Client: The target is antitoxin YezG, with this sequence: METQINEKIREIAQSVNEAIPVAWDNLYIGINLSSDGGGVYYFFNEEGKNEYIYNLYIPKQYSIPISEFKENERRTFRLAWELREIFQKEEQALWSSCTIKVLGTNLSAEFYYAPWNQSSFGPSALLKYFKYKYLGFEPRDEKELEQFKAMEVFQQEHNGN

The starting binder is: MKRTTIYIFKSEDDMYDLLFELIDKYDDDDDDDDDDDDGDYDFSLYHSPSPDGIYYVIYVEKESDEEDEIEIIYLI

Structure prediction before any mutation:
């Protein structure tokens, strides 16, 4: 099981790497999956730059054909789903989110079990929380900070299974 | 406060067509130079299974000084 998981994580990171048309320094991949659906998104900073690029802006930023972008998105989503299927096949607890980090040459992954689909937090809130937690984005105001703290509590309450 | 628009599609291609139309519209709008809300749009995608198959969803969110608002648009 552990070897299969590590291989699949590497496949996901490689699939995303193949989709990024420039040299980059750091990559953060967010995977949110449940029985109700989900998505995969990522952020990277171009080599030598501090600004992070969200994957939905790749076609505009780099003039990548939309058909190529769609193919890359489908490939990465399939691999993310296969990662979750390894846990299901081995009858392990099913995570709701996975964060894959590629920082320089260091690849790591974290799994979280908070049932976001049973919460009041939707996909937009999850994306904003990811940016705050991993990319250092500041909350826009006190209300947003309170939301992020509530999401952190929700995640910690469920990470022990 | 925020305004959230949720676009729901049966066609993945229709979803991506609208997504990139919206990104172009909100990224290139120069008419709002006096508006502090420029660049406040957030886009996220979601795949939602149903008895009829998979729905494709775009979440578009903008900060607003007005009350929270959610609009759902079905583009079947």
């Amino acid at each position: 099981m552990e070897t299969q998981i590590n291989e699949k994580i590497r496949e996901i990171a490689q699939s995303v790497n193949e989709a990024i048309p420039v040299a980059w320094d750091n990559l953060y991949i967010g995977i949110n999956l449940s029985s109700d659906g989900g998505g995969v998104y990522y952020f990277f900073n171009e080599e030598g730059k501090n600004e992070y690029i969200y994957n939905l802006y790749i076609p505009k930023q780099y003039s990548i054909p939309i058909s190529e972008f769609k193919e890359n998105e489908r490939r990465t989503f399939r691999l993310a789903w296969e990662l979750r299927e390894i846990f299901q096949k081995e009858e392990q607890a099913l995570w709701s989110s996975c964060t894959i980090k590629v920082l320089g040459t260091n690849l790591s992954a974290e799994f979280y079990y908070a049932p976001w689909n049973q919460s009041s937090f939707g996909p937009s809130a999850l994306l904003k929380y990811f940016k705050y937690k991993y990319l250092g984005f500041e909350p826009r105001d006190e209300k947003e900070l309170e939301q992020f703290k509530a999401m952190e509590v929700f995640q910690q309450e469920h990470n022990g299974n | 406060m925020k305004r959230t628009t949720i676009y729901i599609f049966k066609s993945e291609d229709d979803m991506y067509d609208l997504l990139f139309e919206l990104i172009d519209k909100y990224d290139d709008d120069d008419d709002d130079d006096d508006d502090d809300d420029d660049g406040d749009y957030d886009f996220s995608l979601y795949h939602s299974p149903s008895p009829d198959g998979i729905y494709y969803v775009i979440y578009v969110e903008k900060e607003s000084d007005e009350e929270d608002e959610i609009e759902i648009i079905y583009l079947i």

Consultant: All structures and binding effects here are computed predictions, not measurements.

Client: Can you tell me whether I23E with Y46R improves or worsens binding?

Consultant: The pair is predicted to worsen it greatly. Originally, I23 in the binder's first helix rests on target L56 and Y57, while Y46 in its second strand lies against target G37, G38 and P123 and hydrogen-bonds to the D36 backbone. The variant has no reliable bound arrangement, so new contacts cannot be read. Either new charge could be responsible, and the starting binder remains the working design.

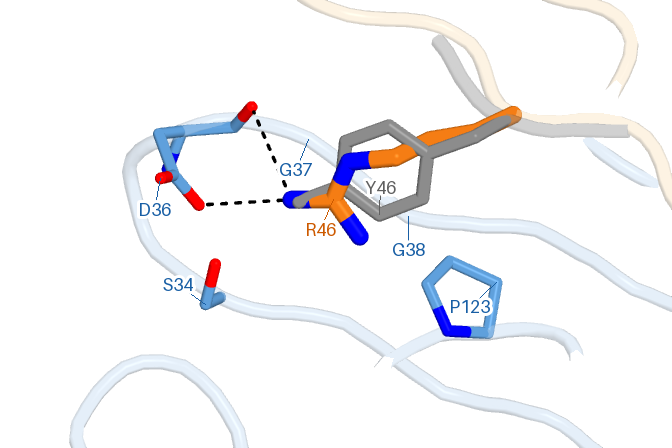
Y46R near target D36, G37, G38 and P123, with the old side chain gray, the new one orange and target residues blue. Here and below, any dashes link polar atoms that lie close in one sampled model; the text follows the consensus of the predictions, so the two can differ.

Client: Explain what K2D with S44V does to binding.

Consultant: Together they enhance predicted binding. In the first strand, K2 only grazes the target, whereas D2 forms salt bridges with target K128 and R140, as binder D42 and D40 lose theirs to those residues. In the second strand, V44 turns serine's faint contact into packing on target P123 and L127. Charge matching and nonpolar packing may each help, and both mutations enter the working design.

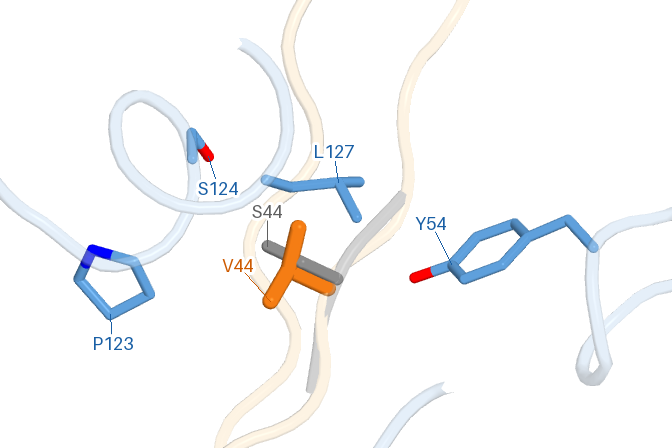
S44V beside target Y54, P123, S124 and L127.

Client: Does binding rise after E61T?

Consultant: Yes, it rises in the prediction. This third-strand position trades packing on target S124 and a salt bridge with target K128 for a hydrogen bond to S124. Threonine generally suits strands, though the contacts alone do not settle why the trade pays. T61 is carried forward.

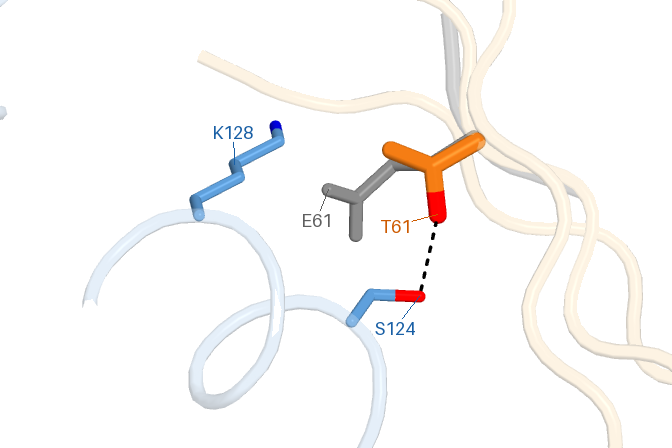
E61T with target S124 and K128.

Client: Would you label D27E with Y46Q a gain, a loss or neutral?

Consultant: Neutral, as modelled. E27 in the helix keeps the salt bridge to target K60, with less packing. Q46 still lies against target G38 and P123 but gives up G37 and the hydrogen bond to D36, so the aromatic ring seems dispensable. The working design is unchanged.

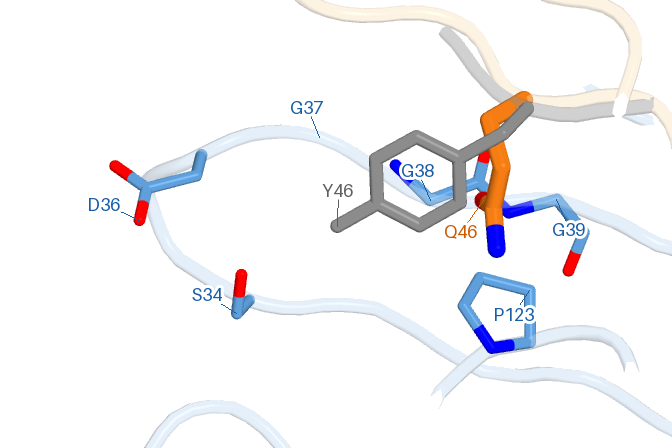
Y46Q alongside target D36, G37, G38 and P123.

Client: Do D2T, V44S, H47E and D68P together improve or worsen binding?

Consultant: Neither; the prediction looks neutral. T2 and loop residue P68 lose salt bridges to target K128 and K143 respectively, and S44 loosens the packing on target P123 and L127. In the second strand, E47 keeps histidine's contacts with target G38 and F77 and adds a salt bridge to target R74, which binder D13 releases. Gains and losses may cancel, and none of these mutations is kept.

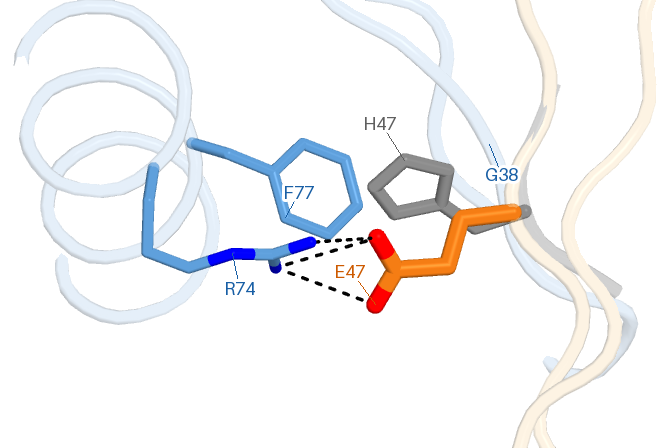
H47E among target G38, R74 and F77.

Client: What does T61R do to binding?

Consultant: It leaves predicted binding about the same. Arginine replaces the hydrogen bond with packing on target S124 and K128, but brings positive charge close to target K128 and R140. Packing may offset repulsion, and threonine's hydrogen bond appears replaceable. T61 stays.

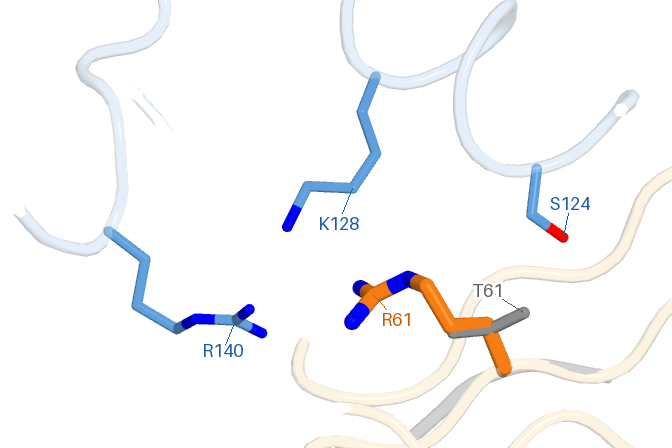
T61R near target S124, K128 and R140.

Client: Determine whether binding rises after Y16N with L19K.

Consultant: No, it is predicted to fall sharply. In the helix, Y16 covers target F69 and K70, and L19 touches target L56. N16 retains only K70, while K19 leaves L56 for a salt bridge with target E73. Binder D13 and D27 also lose their salt bridges. The new ion pair probably cannot replace the nonpolar packing, though the two mutations' effects are not separated. Both are dropped.

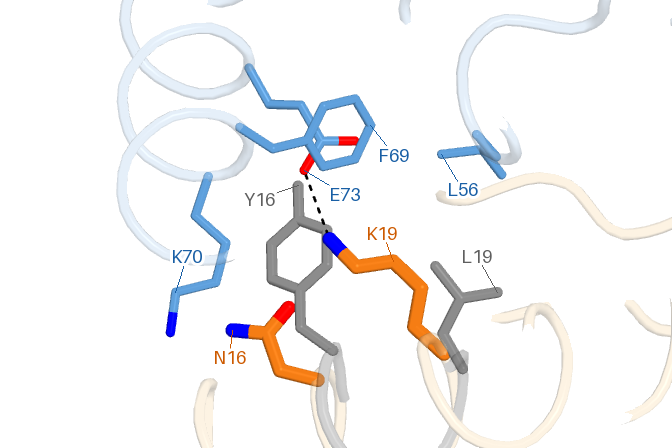
Y16N and L19K facing target L56, F69, K70 and E73.

Client: Is E63D a gain, a loss or neutral?

Consultant: Neutral, by the prediction. The shorter acid in the third strand still packs against target R140 and forms the same salt bridge, so length seems to matter little. The working design keeps E63.

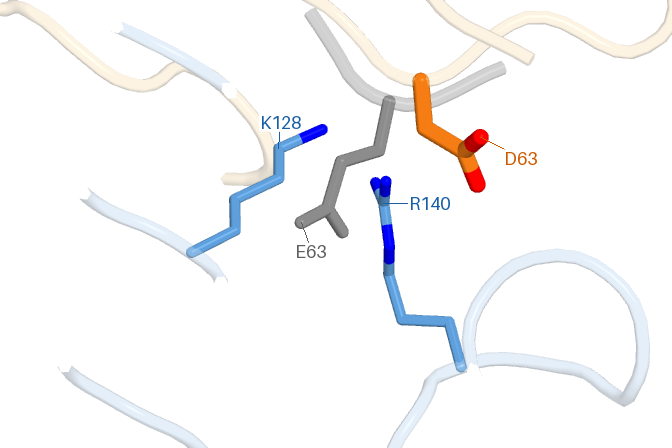
E63D with target K128 and R140.

Client: Can you tell me whether combining D24N, Y41E, Y46W and P49F improves or worsens binding?

Consultant: The combination is expected to worsen it greatly. N24 in the helix reduces a salt bridge with target K60 to a hydrogen bond, and E41 loses a faint touch on target Y57. The binder also shifts: W46 keeps target P123 but moves onto target G39 and Y41, while F49 leaves target D36 and G37 for G38 and F77. The backbone bond to target Y54 passes from binder F43 to L45. This suggests the second strand slips out of register, but no single mutation can be blamed. None is retained.

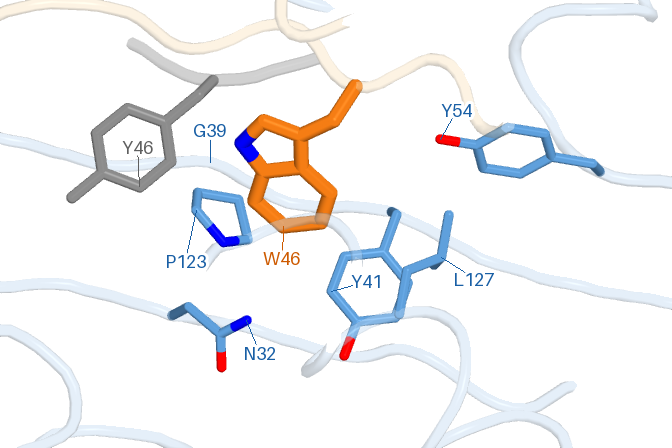
Y46W near target G39, Y41, Y54 and P123, with the old binder laid onto the new pose.

Client: Explain what E12D does to binding.

Consultant: It leaves modelled binding essentially unchanged. The shorter helix residue stops packing on target R74 but preserves the salt bridge, and binder Y16 picks up contact with target E73. Either acid seems adequate, and E12 stays.

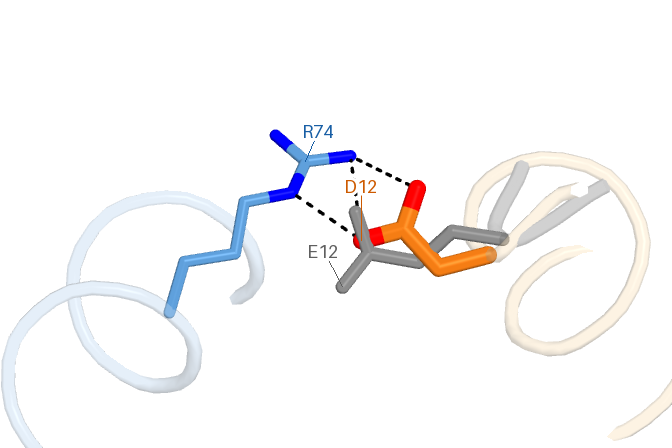
E12D opposite target R74.

Client: Does binding rise with D27E, Y46Q, S48K and P49R together?

Consultant: Yes, predicted binding rises. E27 packs on target K60 without the salt bridge, and Q46 again lies on target G38 and P123. K48 loses serine's hydrogen bond to the target D36 backbone. R49, however, bonds backbone to backbone with D36, which proline cannot do as a donor, and trades contact with target G37 for W81. Since D27E with Y46Q is neutral on its own, the benefit probably involves positions 48 and 49, perhaps through extended strand pairing. All four join the working design.

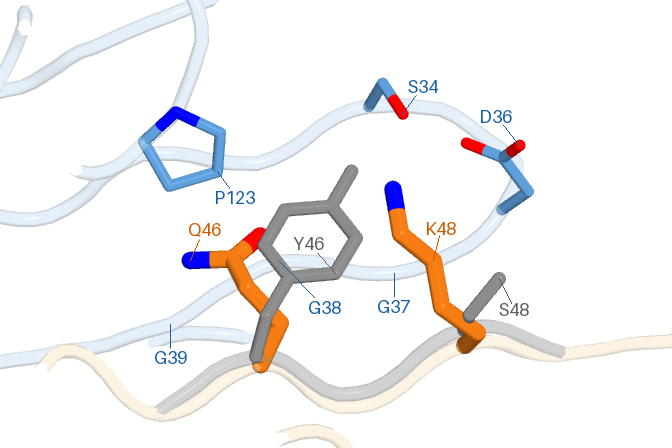
Y46Q and S48K along target D36, G37, G38 and P123.

Client: How would you label H47T: gain, loss or neutral?

Consultant: It is predicted to be neutral. Threonine loses packing on target F77 but keeps the backbone bond to target G38, and binder K48 gains a salt bridge with target D36. The backbone may matter more here than the side chain. H47 stays.

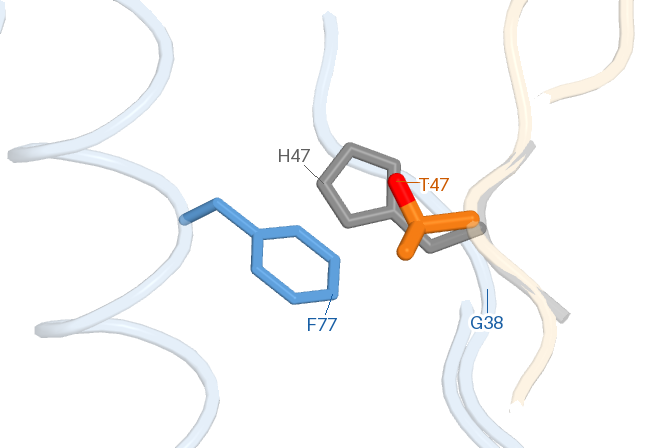
H47T beside target G38 and F77.

Client: Do I23M, F43Y, H47T and Y59T together improve or worsen binding?

Consultant: Neither, according to the prediction. M23 preserves packing on target L56 and Y57, as another nonpolar side chain might. Y43 in the second strand keeps the backbone bond to target Y54 but loses Y57. T47 holds both target G38 and F77, and binder K48 again pairs with target D36. T59 in the third strand largely withdraws from target P123. The set is tolerated but not adopted.

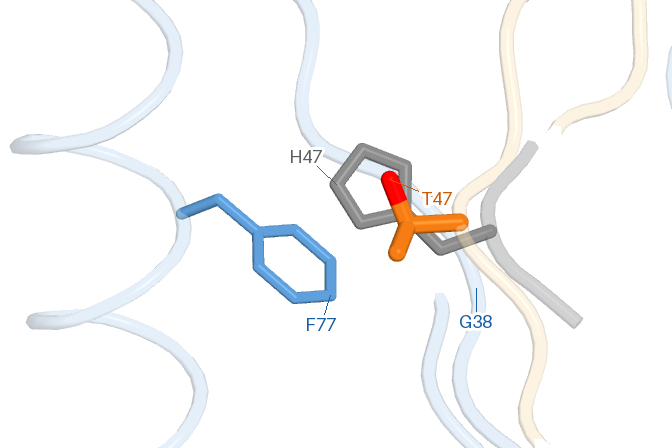
H47T with target G38 and F77.

Client: What do D17V, F20M, F43V and Y59L do to binding?

Consultant: They leave computed binding about level. In the helix, V17 loses a marginal contact with target K70, and M20 keeps target P59 and I66 but not F69. V43 disengages from target Y54 and Y57, and L59 only brushes target P123. The binder shifts, losing salt bridges to target R74 and K131 while its D2 and T4 reach target S124 and P123 respectively. These new contacts may compensate. The working design stands.

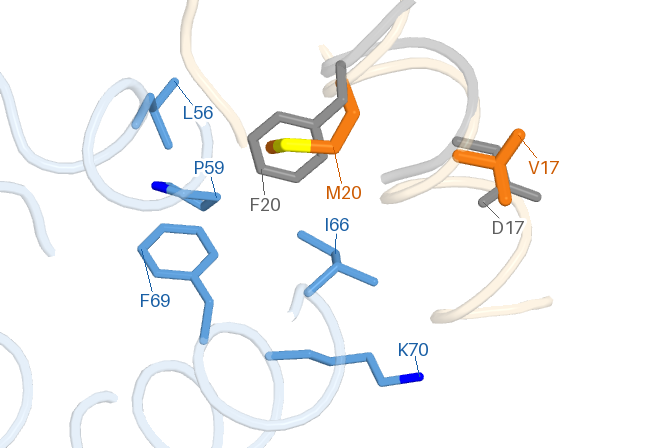
F20M and D17V near target P59, I66, F69 and K70.

Client: Determine whether binding rises after D38G with H47T.

Consultant: No, it stays flat in the prediction. Binder loop position 38 has no lasting target contact either way. T47 keeps the bond to target G38 and loses F77, while binder K48 pairs with target D36 and binder R49 stops packing on it. This resembles H47T alone, and neither mutation is kept.

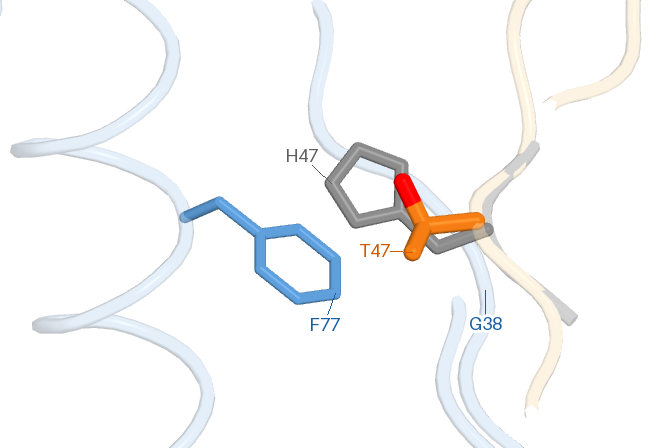
H47T next to target G38 and F77.

Client: Label I23D as gain, loss or neutral.

Consultant: A large predicted loss. Aspartate still touches target Y57 but loses L56. Binder F43 also comes away from target Y57, and binder R49 from target W81. A charge probably suits this hydrophobic patch poorly, which fits both the loss in the variant containing I23E and the tolerance of the one containing I23M. I23 stays.

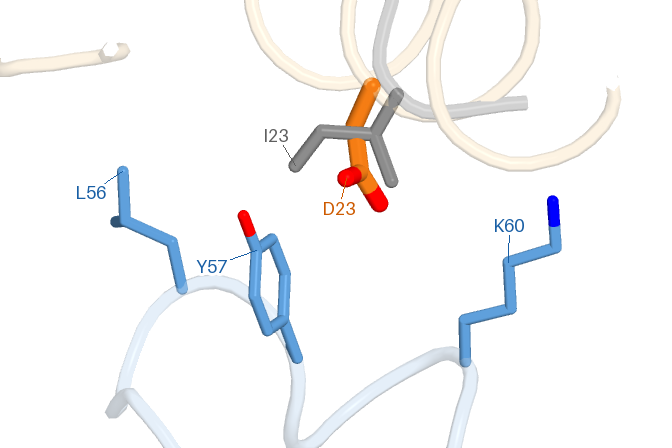
I23D facing target L56, Y57 and K60.

Client: Does M1G improve or worsen binding?

Consultant: Neither; it looks neutral in the model. The terminal methionine only skims target D141 and K143, and glycine skims target R140, so there seems little to lose. M1 remains.

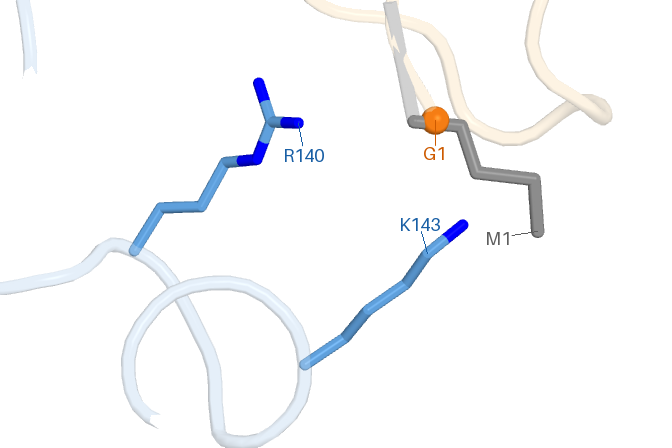
M1G near target R140 and K143.

Client: Explain what M1G with E63V does to binding.

Consultant: The pair leaves predicted binding much the same. G1 remains peripheral, now near target K143. V63 still packs on target R140 without glutamate's salt bridge, suggesting that this ion pair is optional. Neither mutation is adopted.

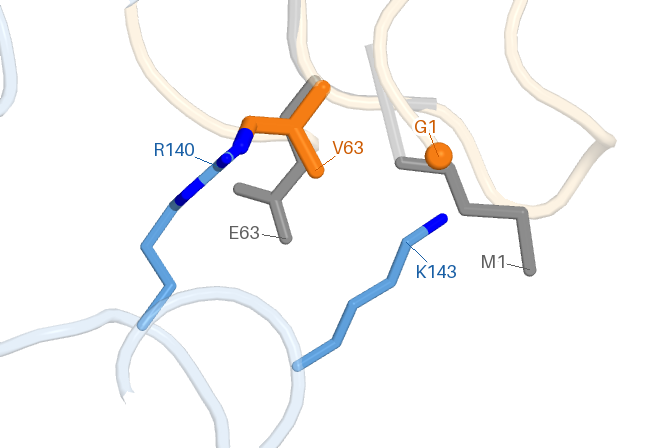
E63V and M1G with target R140 and K143.

Client: Which design comes out best, and what does this target want?

Consultant: The best carries K2D, D27E, S44V, Y46Q, S48K, P49R and E61T. It is predicted to bind far better than the start, with a confidently modelled interface: MDRTTIYIFKSEDDMYDLLFELIDKYEDDDDDDDDDDDGDYDFVLQHKRSPDGIYYVIYVTKESDEEDEIEIIYLI

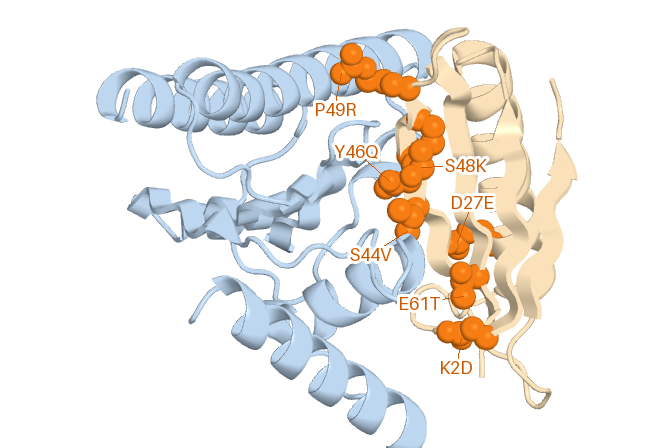
The final complex, with the target pale blue, the binder pale orange and side chains that differ from the start as orange spheres.

The predictions favor a helix with a hydrophobic face: binder Y16, L19, F20 and I23, supported by strand residues F43 and L45, covering target L56, Y57, P59, I66 and F69. They also favor a second strand whose backbone bonds at 43, 47 and 49 reach target Y54, G38 and D36, with valine at 44 against target P123 and L127. Position 46 accepts tyrosine or glutamine, and 47 is permissive. At 61, threonine is preferred to glutamate, with arginine about as good.

Around this core, binder acids at 2, 12, 13, 24, 28, 42, 63 and 68 meet the target's lysines and arginines, although several of those bridges appear dispensable. The clearest thing to avoid is an acid at 23. The predictions also disfavor making 16 and 19 polar together, and suggest caution with arginine at 46 or bulky aromatics at both 46 and 49, though these appear only alongside other mutations.